# Mutations in a nanobody designed against a Thalassospira A/B barrel protein

Target, a stress-response A/B barrel domain-containing protein from Thalassospira (possibly one domain of it): MIRHIVLVQVPYHADLAERDNVFALLKEIALKTPGMVAFSGGRNLEKDGLHQGFTHAFTIDFIDIAAKNDYLSSLDQNNTGNRLVKLAEGGLGGILVMNMEVDPAGPAESAEPTGAERPRKLQASWG

Starting nanobody (VHH): QVQLQESGGGLVQAGGSLRLSCAASGNTDALRKLGWYRQAPGKEREFVAAITIDGSTAYADSVKGRFTISRDNAKNTVYLQMNSLKPEDTAVYYCASLLYGYWGQGTQVTVSS

Co-folded model of the target and the binder:
């Protein structure tokens, strides 16, 4: 399984509607990619200076490299990659990408243990 | 191994509604991402909607605002509520397990003008 990790420096003066729209499109395109397993993302909560200027991150898990490449091809066709570059501080300089091989998540670890809704303490958001 | 059984197709007049159901069983990993595709005669199969086990959804632009995908994880059943149907929605609708490419047999939806 391939974990695709993207860190983004979004400047404080960015158009917040464009920021939210770009991240929503990144998630939508991932969901439409058949081999996409999971999407997670949100703003960086680090306050102690180890953030390197990165304000947001997302991860996408893919079943294989081919699924990741399909996703990237869809971003190019949709022009969403260019919108992310325009959003980022210094363009490409505000984006860090890592792809790593990971073991598949076990089915039992992905299951919630109860039928009742769990109490919510924190929900990921972009803003 | 995954089994997908669609139901709820039929003939409906334009402007009407239908609700499709898909009972899914088998490998729980493969059931984490379910969806609907459709194929009209002489056309390629096209994406309609997808839903992950955590409830995230995506739709084709042609159906946004009219179709709603949902799932009941306790029953392993995915639904497609189709409102404001148009003759262009006429197709065989396929339930799919998207991660590994499992398909149901399909259910016919026919929308008359």
């Amino acid at each position: 399984m391939i974990r695709h990790i993207v860190l983004v420096q979004v400047p404080y003066h960015a158009d917040l509607a464009e920021r939210d729209n770009v991240f929503a499109l990144l998630k939508e395109i991932a969901l439409k990619t058949p081999g996409m397993v999971a999407f997670s993302g949100g703003r960086n909560l680090e306050k102690d200076g180890l953030h390197q200027g990165f304000t947001h991150a997302f991860t996408i898990d893919f079943i294989d490299i081919a699924a990741k490449n399909d996703y990237l091809s869809s971003l190019d066709q949709n022009n969403t990659g260019n919108r992310l570059v325009k959003l980022a501080e210094g363009g490409l300089g505000g984006i860090l990408v890592m792809n790593m091989e990971v073991d598949p998540a076990g089915p039992a670890e992905s299951a919630e243990p109860t039928g009742a809704e769990r109490p919510r303490k924190l929900q990921a958001s972009w803003g | 191994q995954v089994q997908l059984q669609e139901s709820g197709g039929g003939l409906v007049q334009a402007g009407g509604s239908l609700r499709l159901s898909c009972a899914a069983s088998g490998n729980t990993d493969a059931l984490r991402k379910l969806g609907w595709y459709r194929q009209a005669p002489g056309k390629e199969r096209e994406f309609v909607a997808a839903i992950t086990i955590d409830g995230s959804t995506a739709y084709a632009d042609s159906v946004k605002g009219r179709f709603t995908i949902s799932r009941d994880n306790a029953k392993n059943t995915v639904y497609l509520q189709m409102n404001s149907l148009k003759p262009e929605d006429t197709a065989v609708y396929y339930c799919a397990s998207l991660l590994y490419g499992y398909w149901g047999q399909g259910t016919q939806v026919t929308v008359s003008s």

The site centred on target residues Leu31 to Val37, where a helix runs through a loop into a strand. In the starting design, CDR1 hydrogen-bonded to the backbone of this stretch, CDR2 lay against the helix, and CDR3 covered target Gly35, Val37 and Ile63. All structures were generated by a model, and their effects on binding were predicted, not measured. Numbering is sequential along each chain, not by an antibody scheme, and the parent is the best design at each step.

Mutant 1. D29E and G101F were made together. Binder Asp29 in CDR1 had only grazed target Ala105, and Gly101 in CDR3 had no lasting contact. Computed binding went down sharply, and the starting design remained the parent. The mutant could not be placed reliably on the target. A bulky ring replacing a flexible glycine may have distorted CDR3, although neither mutation was tested alone.

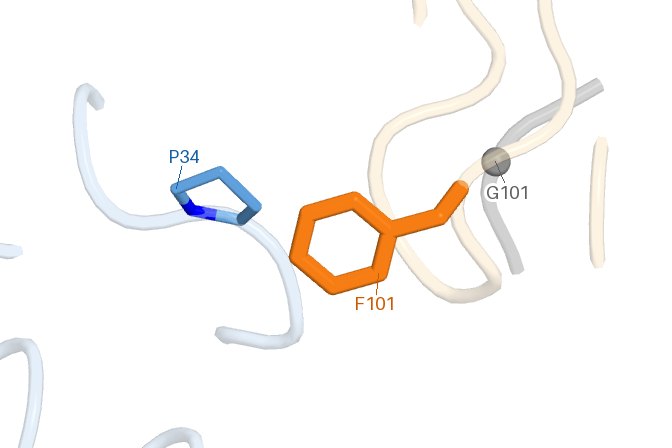
G101F near target Pro34, with the old side chain gray, the new one orange and target residues blue. In every panel, a dashed line is a polar contact in that particular model; the discussion ignores those that don't recur across predictions.

Mutant 2. S56D changed a CDR2 serine that had rested on target Leu31. Computed binding went up, and this mutant became the parent. Asp56 kept the Leu31 contact, lay against target Lys27 and formed salt bridges with target Lys27 and Lys121. The gain probably came from placing a negative charge between these positive side chains.

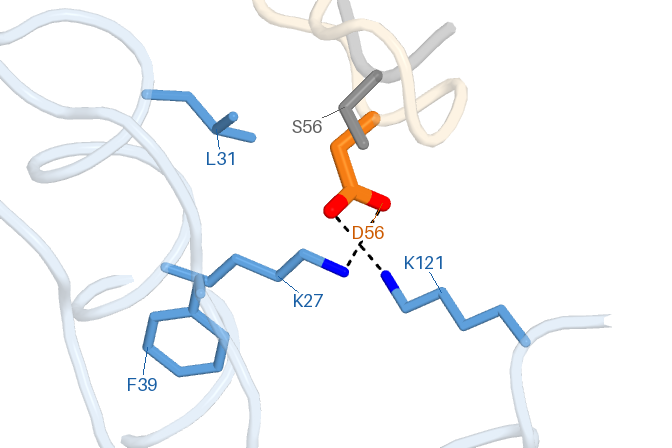
S56D with target Lys27, Leu31, Phe39 and Lys121.

Mutant 3. K33Y was paired with T52M. Binder Lys33 in CDR1 had hydrogen-bonded to the backbone of target Leu31, Thr33 and Met36, while Thr52 in CDR2 had brushed target Leu31 and Val37. A large fall in computed binding followed, and no dependable pose emerged. A lysine ammonium group can donate to several backbone carbonyls at once, as tyrosine cannot, but the larger Met52 may also have interfered.

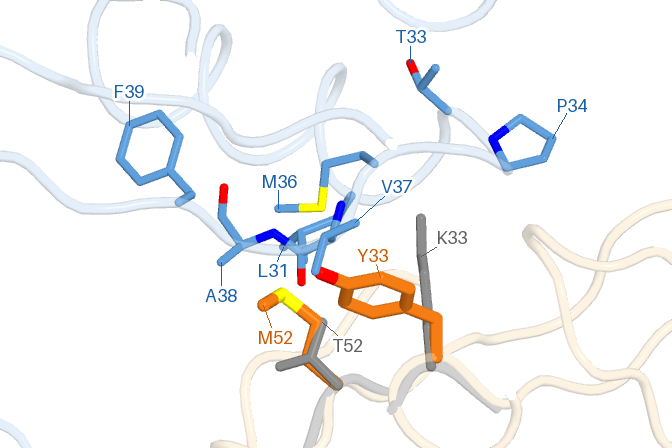
K33Y and T52M laid onto the parent's pose, near target Leu31, Thr33, Met36 and Val37.

Mutant 4. D54R and L99F replaced a CDR2 aspartate in marginal contact with target Lys121 and a CDR3 leucine seated on target Gly35, Val37 and Ile63. Computed binding dropped steeply, and the mutant's placement was uncertain. Arg54 could have been repelled by the lysine, or the rigid Phe99 ring could have fitted the leucine's space poorly.

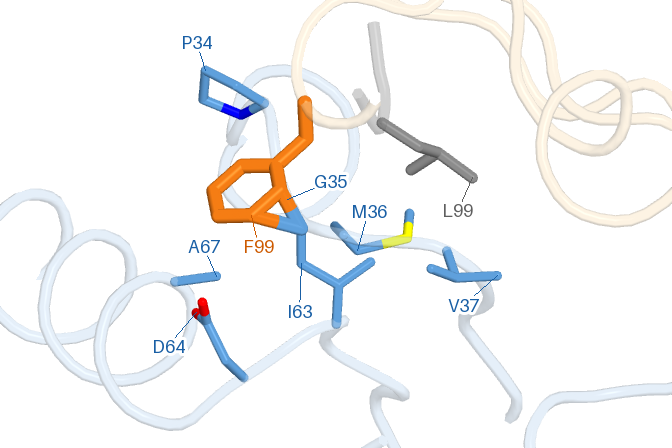
L99F with target Gly35, Val37 and Ile63.

Mutant 5. D29E was combined with T57A. Binder Asp29 and Thr57 had made only glancing contact with target Ala105 and Leu31, respectively. Computed binding rose, and both mutations were carried forward. Glu29 just reached target Pro104 and Ala105, Ala57 still skimmed Leu31, and binder Arg32 settled against target Val37. These small changes did not clearly explain the gain, but they pointed to G101F as the likelier problem in mutant 1.

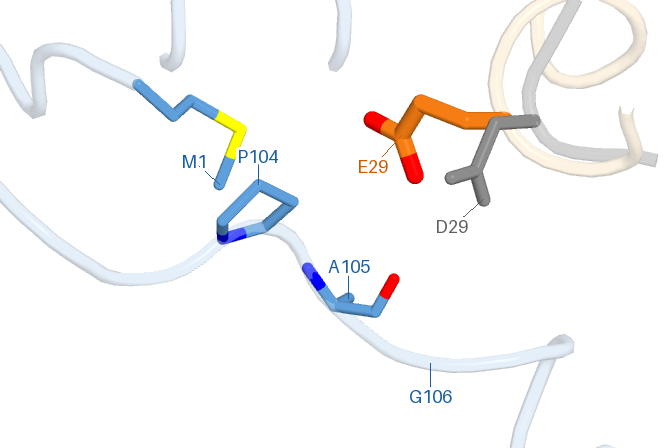
D29E with target Met1, Pro104, Ala105 and Gly106.

Mutant 6. T28S and L98A shortened a CDR1 threonine with no stable contact and a CDR3 leucine that had leaned on target Pro34. Computed binding went far down. Neither new residue held a contact, and binder Arg32, Lys33 and Leu99 lost packing against target Met36 or Val37. In this parent, Leu98 may have helped to seat the neighbouring side chains.

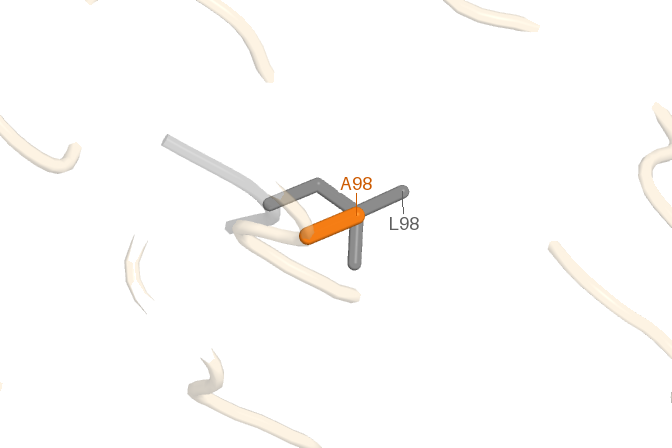
L98A with the parent laid onto the new pose, and no target residue near enough to draw.

Mutant 7. I53Y and Y100E altered binder Ile53 in CDR2, which had touched target Ala108, and Tyr100 in CDR3, which had lain on target Ile63. The pair lowered computed binding. Tyr53 scarcely reached Ala108 and Glu100 found no steady partner, although binder Thr28 now met target Pro107. Lost packing at either position could have been responsible, and a carboxylate may have been unwelcome near target Asp64.

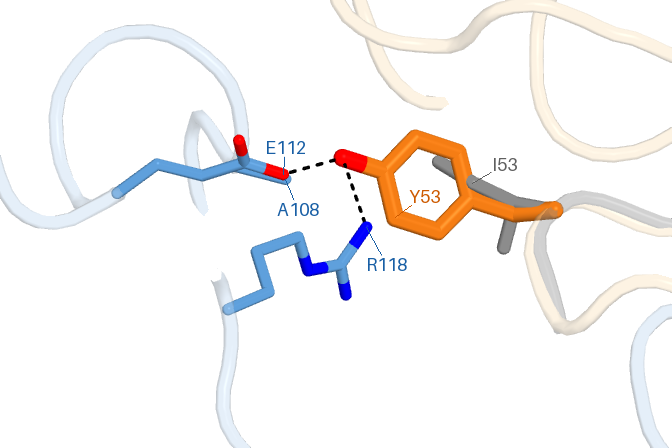
I53Y with the parent laid onto the new pose, near target Ala108, Glu112 and Arg118.

Mutant 8. L98A and Y100R replaced the CDR3 side chains that had rested on target Pro34 and Ile63, respectively. Computed binding went up, making this mutant the parent. In a shifted pose, Ala98 sat on target Gly35, while Arg100 lay along Pro34 and formed salt bridges with target Asp64 and Asp70. Binder Arg32 paired with target Asp61, binder Glu29 and Thr52 packed against target Pro104 and Met36, respectively, and binder Leu99 lost its packing. Given the fall with L98A in mutant 6, the arginine's match to the acidic patch probably drove the gain, with alanine perhaps accommodating the shift.

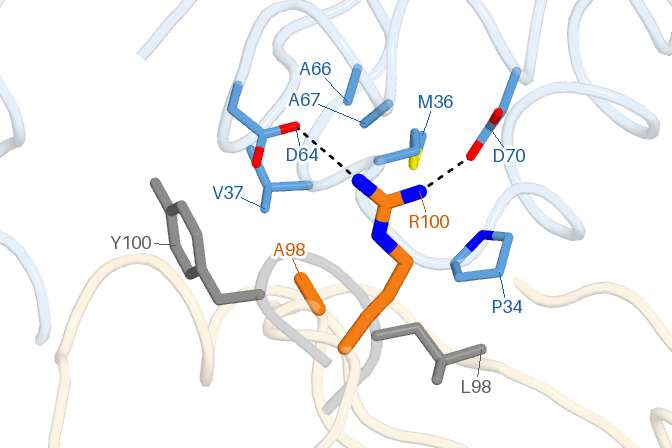
Y100R and L98A with the parent laid onto the new pose, near target Pro34, Asp64 and Asp70.

Mutant 9. K33Y and A98L replaced the lysine bonded to the target backbone and the alanine on target Gly35. Computed binding fell heavily, with no trustworthy pose. This second loss involving Tyr33 implicated the missing lysine, though Leu98 might also have crowded the shifted interface.

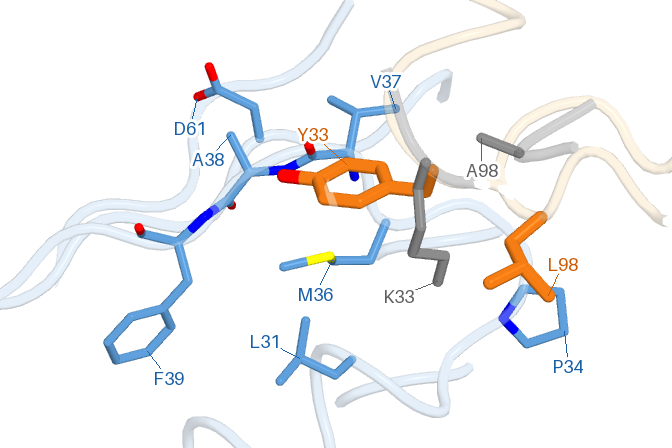
K33Y and A98L laid onto the parent's pose, near target Leu31, Pro34, Met36 and Val37.

Mutant 10. E29D accompanied A98P. Binder Glu29 had packed against target Pro104 and hydrogen-bonded to the Ala105 backbone, and Ala98 had touched target Gly35. The result was a large decrease in computed binding. The pose moved, leaving Asp29 at the edge of Ala105 and Pro98 on target Pro34. Binder Leu99 regained some packing, but binder Arg32 lost target Val37 and Asp61, and Lys33 no longer packed against target Met36. The shorter acid may have lacked reach, or proline may have reshaped CDR3.

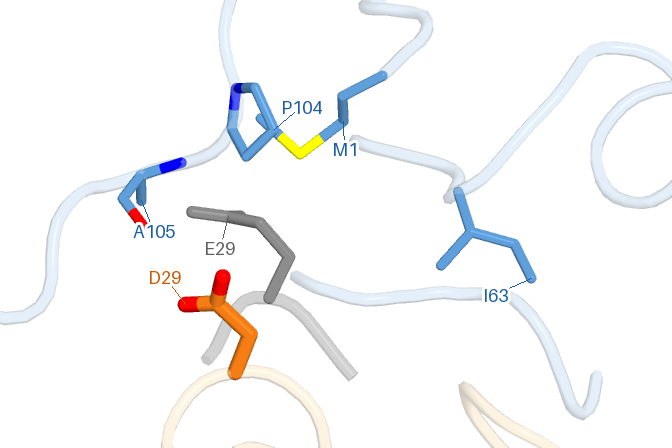
E29D with target Met1, Ile63, Pro104 and Ala105.

Mutant 11. I53N changed a CDR2 isoleucine that had no persistent contact in this parent. Computed binding stayed about level, and the parent was kept. Asn53 likewise engaged nothing, and binder Asp54 lost its packing against target Lys121. Neither that packing nor a hydrophobic residue at position 53 appeared important.

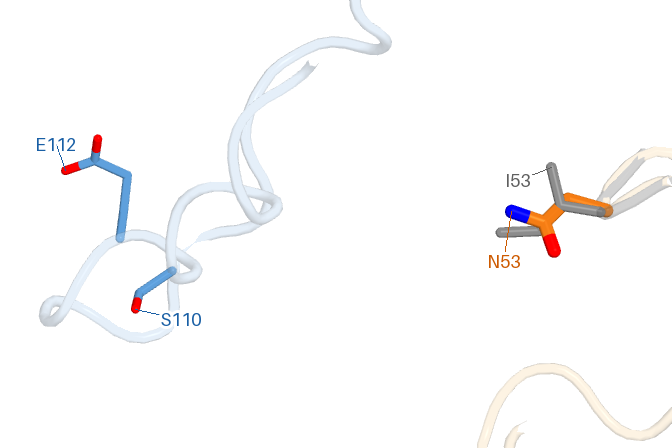
I53N with target Ser110 and Glu112.

Mutant 12. K33I and D56E replaced the lysine bonded to the target backbone and the aspartate bridging target Lys27 and Lys121. Computed binding went down a long way, and the complex could not be modelled with confidence. An isoleucine side chain cannot donate hydrogen bonds, which offered a likely cause. Any effect of the longer acid could not be separated from it.

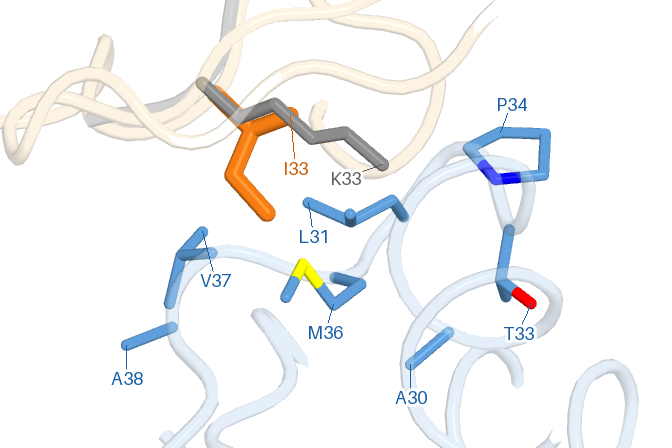
K33I laid onto the parent's pose, near target Leu31, Thr33 and Met36.

Mutant 13. A98Y and R100Y exchanged the alanine on target Gly35 and the arginine paired with target Asp64 and Asp70. Computed binding declined. Tyr98 packed against target Met36 and Val37, while Tyr100 covered target Gly35 and Ile63 and hydrogen-bonded to Asp64. Packing elsewhere was both gained and lost, and binder Arg32 parted from target Asp61. The added aromatic surface apparently did not make up for the missing salt bridges.

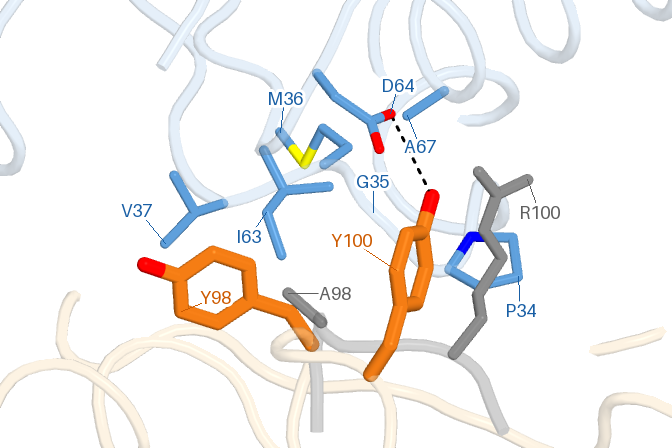
R100Y and A98Y with target Gly35, Met36, Val37, Ile63 and Asp64.

Mutant 14. D54W and A58I enlarged two CDR2 residues, Asp54 beside target Lys121 and Ala58 against target Leu31 and Lys32. Computed binding was much lower. Trp54 merely grazed target Ala111, whereas Ile58 kept the alanine's contacts and added target Glu28. Binder Arg32 and Thr52 lost target Asp61 and Met36, respectively. Extra bulk at either position may have unsettled the interface, even though binder Asp61 no longer sat close to the like-charged target Glu28.

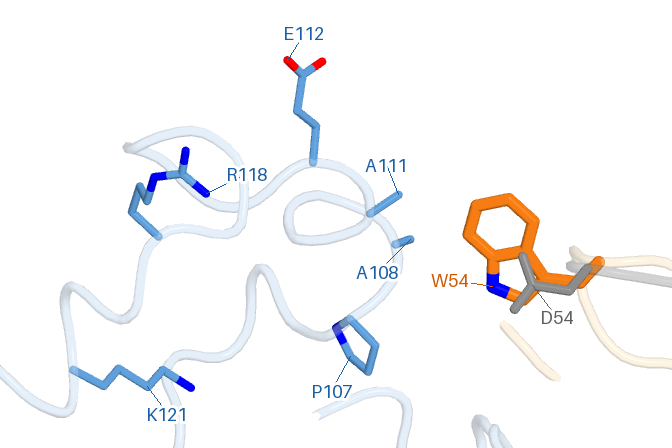
D54W with target Ala111, Arg118 and Lys121.

Mutant 15. T28I and R32K both fell within CDR1, where Thr28 had no steady partner and Arg32 had lain on target Val37 and paired with target Asp61. Computed binding was essentially unchanged, and neither mutation was kept. Ile28 stayed free, and the new lysine only brushed Val37. The Asp61 salt bridge therefore seemed dispensable, unless Ile28 compensated in some unseen way.

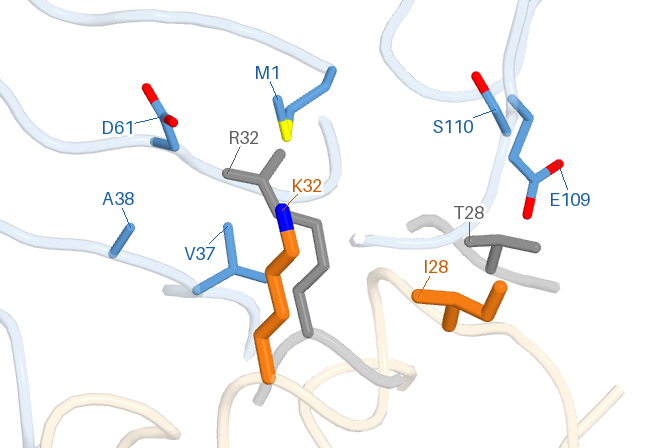
R32K and T28I with target Val37, Ala38 and Asp61.

Mutant 16. D54S and Y59R changed binder Asp54, which had rested on target Lys121, and Tyr59, which had made a backbone hydrogen bond to target Lys32. Computed binding held roughly steady, leaving the parent in place. Ser54 made a backbone hydrogen bond to target Arg118, and Arg59 formed a salt bridge with target Glu117. The new polar contacts may simply have offset the old ones.

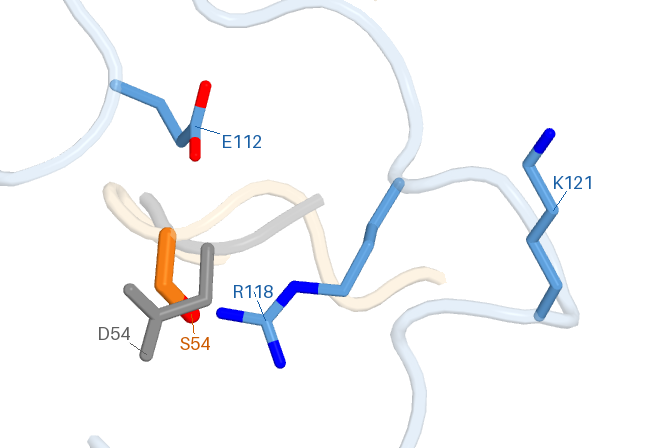
D54S with target Glu112, Arg118 and Lys121.

Mutant 17. N27T was made with D56P. Binder Asn27 in CDR1 had no regular contact, whereas Asp56 had engaged target Lys27, Leu31 and Lys121. Computed binding went down greatly. The pose shifted, neither new residue held the target, and binder Arg32 and Lys64 lost their salt bridges to target Asp61 and Glu28, respectively. Proline was the likelier cause, since it both removed the charge and constrained the CDR2 backbone.

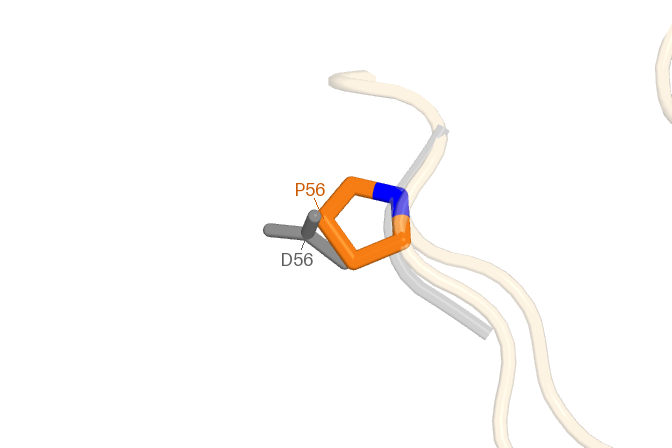
D56P with the parent laid onto the new pose, and no target residue within drawing range.

Mutant 18. D56G and R100Y removed the binder charges that had paired with target Lys27 and Lys121 and with target Asp64 and Asp70. Computed binding fell far below the parent's, and no reliable pose was obtained. Losing both sets of salt bridges plausibly left too little to orient the nanobody.

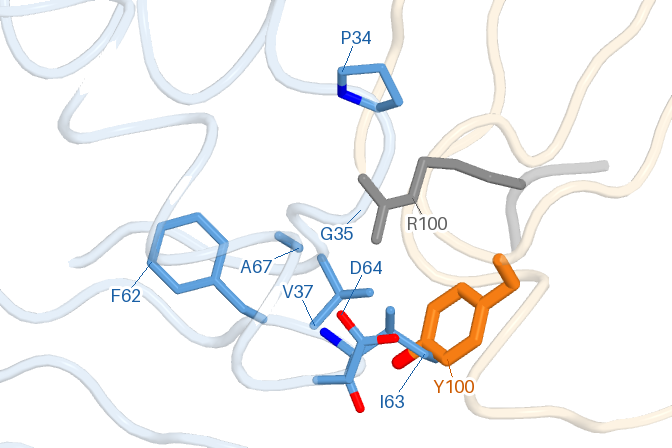
R100Y laid onto the parent's pose, near target Pro34, Ile63 and Asp64.

The best design overall was mutant 8, which carried D29E, S56D, T57A, L98A and Y100R. Its computed binding was far above that of the starting design, and its interface was predicted with confidence.

Final nanobody: QVQLQESGGGLVQAGGSLRLSCAASGNTEALRKLGWYRQAPGKEREFVAAITIDGDAAYADSVKGRFTISRDNAKNTVYLQMNSLKPEDTAVYYCASALRGYWGQGTQVTVSS

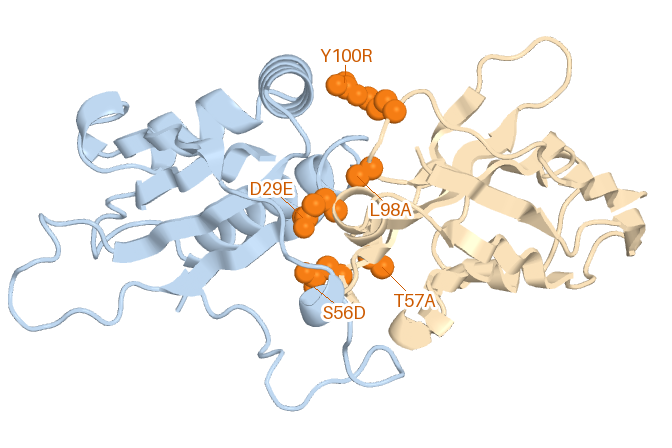
The final complex, with the target pale blue, the binder pale orange and side chains that differ from the start as orange spheres.

The predictions favored a binder that held the target's central loop and matched the charges on either side. At the centre, they favored lysine at binder position 33, bonded to the backbone of target Leu31, Thr33 and Met36, although it was never replaced alone. On the flanks, they favored aspartate at position 56, facing target Lys27 and Lys121, and arginine at position 100, facing target Asp64 and Asp70. Only the Asp56 gain was isolated by a single mutation.

Supporting choices were glutamate at binder position 29, reaching target Pro104 and Ala105, alanine at 58 against the helix, and alanine at 98 when accompanied by Arg100. Binder positions 28, 32, 53, 54 and 59 tolerated some substitutions without predicted benefit. The predictions disfavored mutants that removed Lys33, put proline or glycine at 56, or put glutamate or tyrosine at 100. Every mutant that introduced an aromatic ring also lowered computed binding, though always alongside a second mutation, suggesting that well-placed charge suited this site better than added bulk.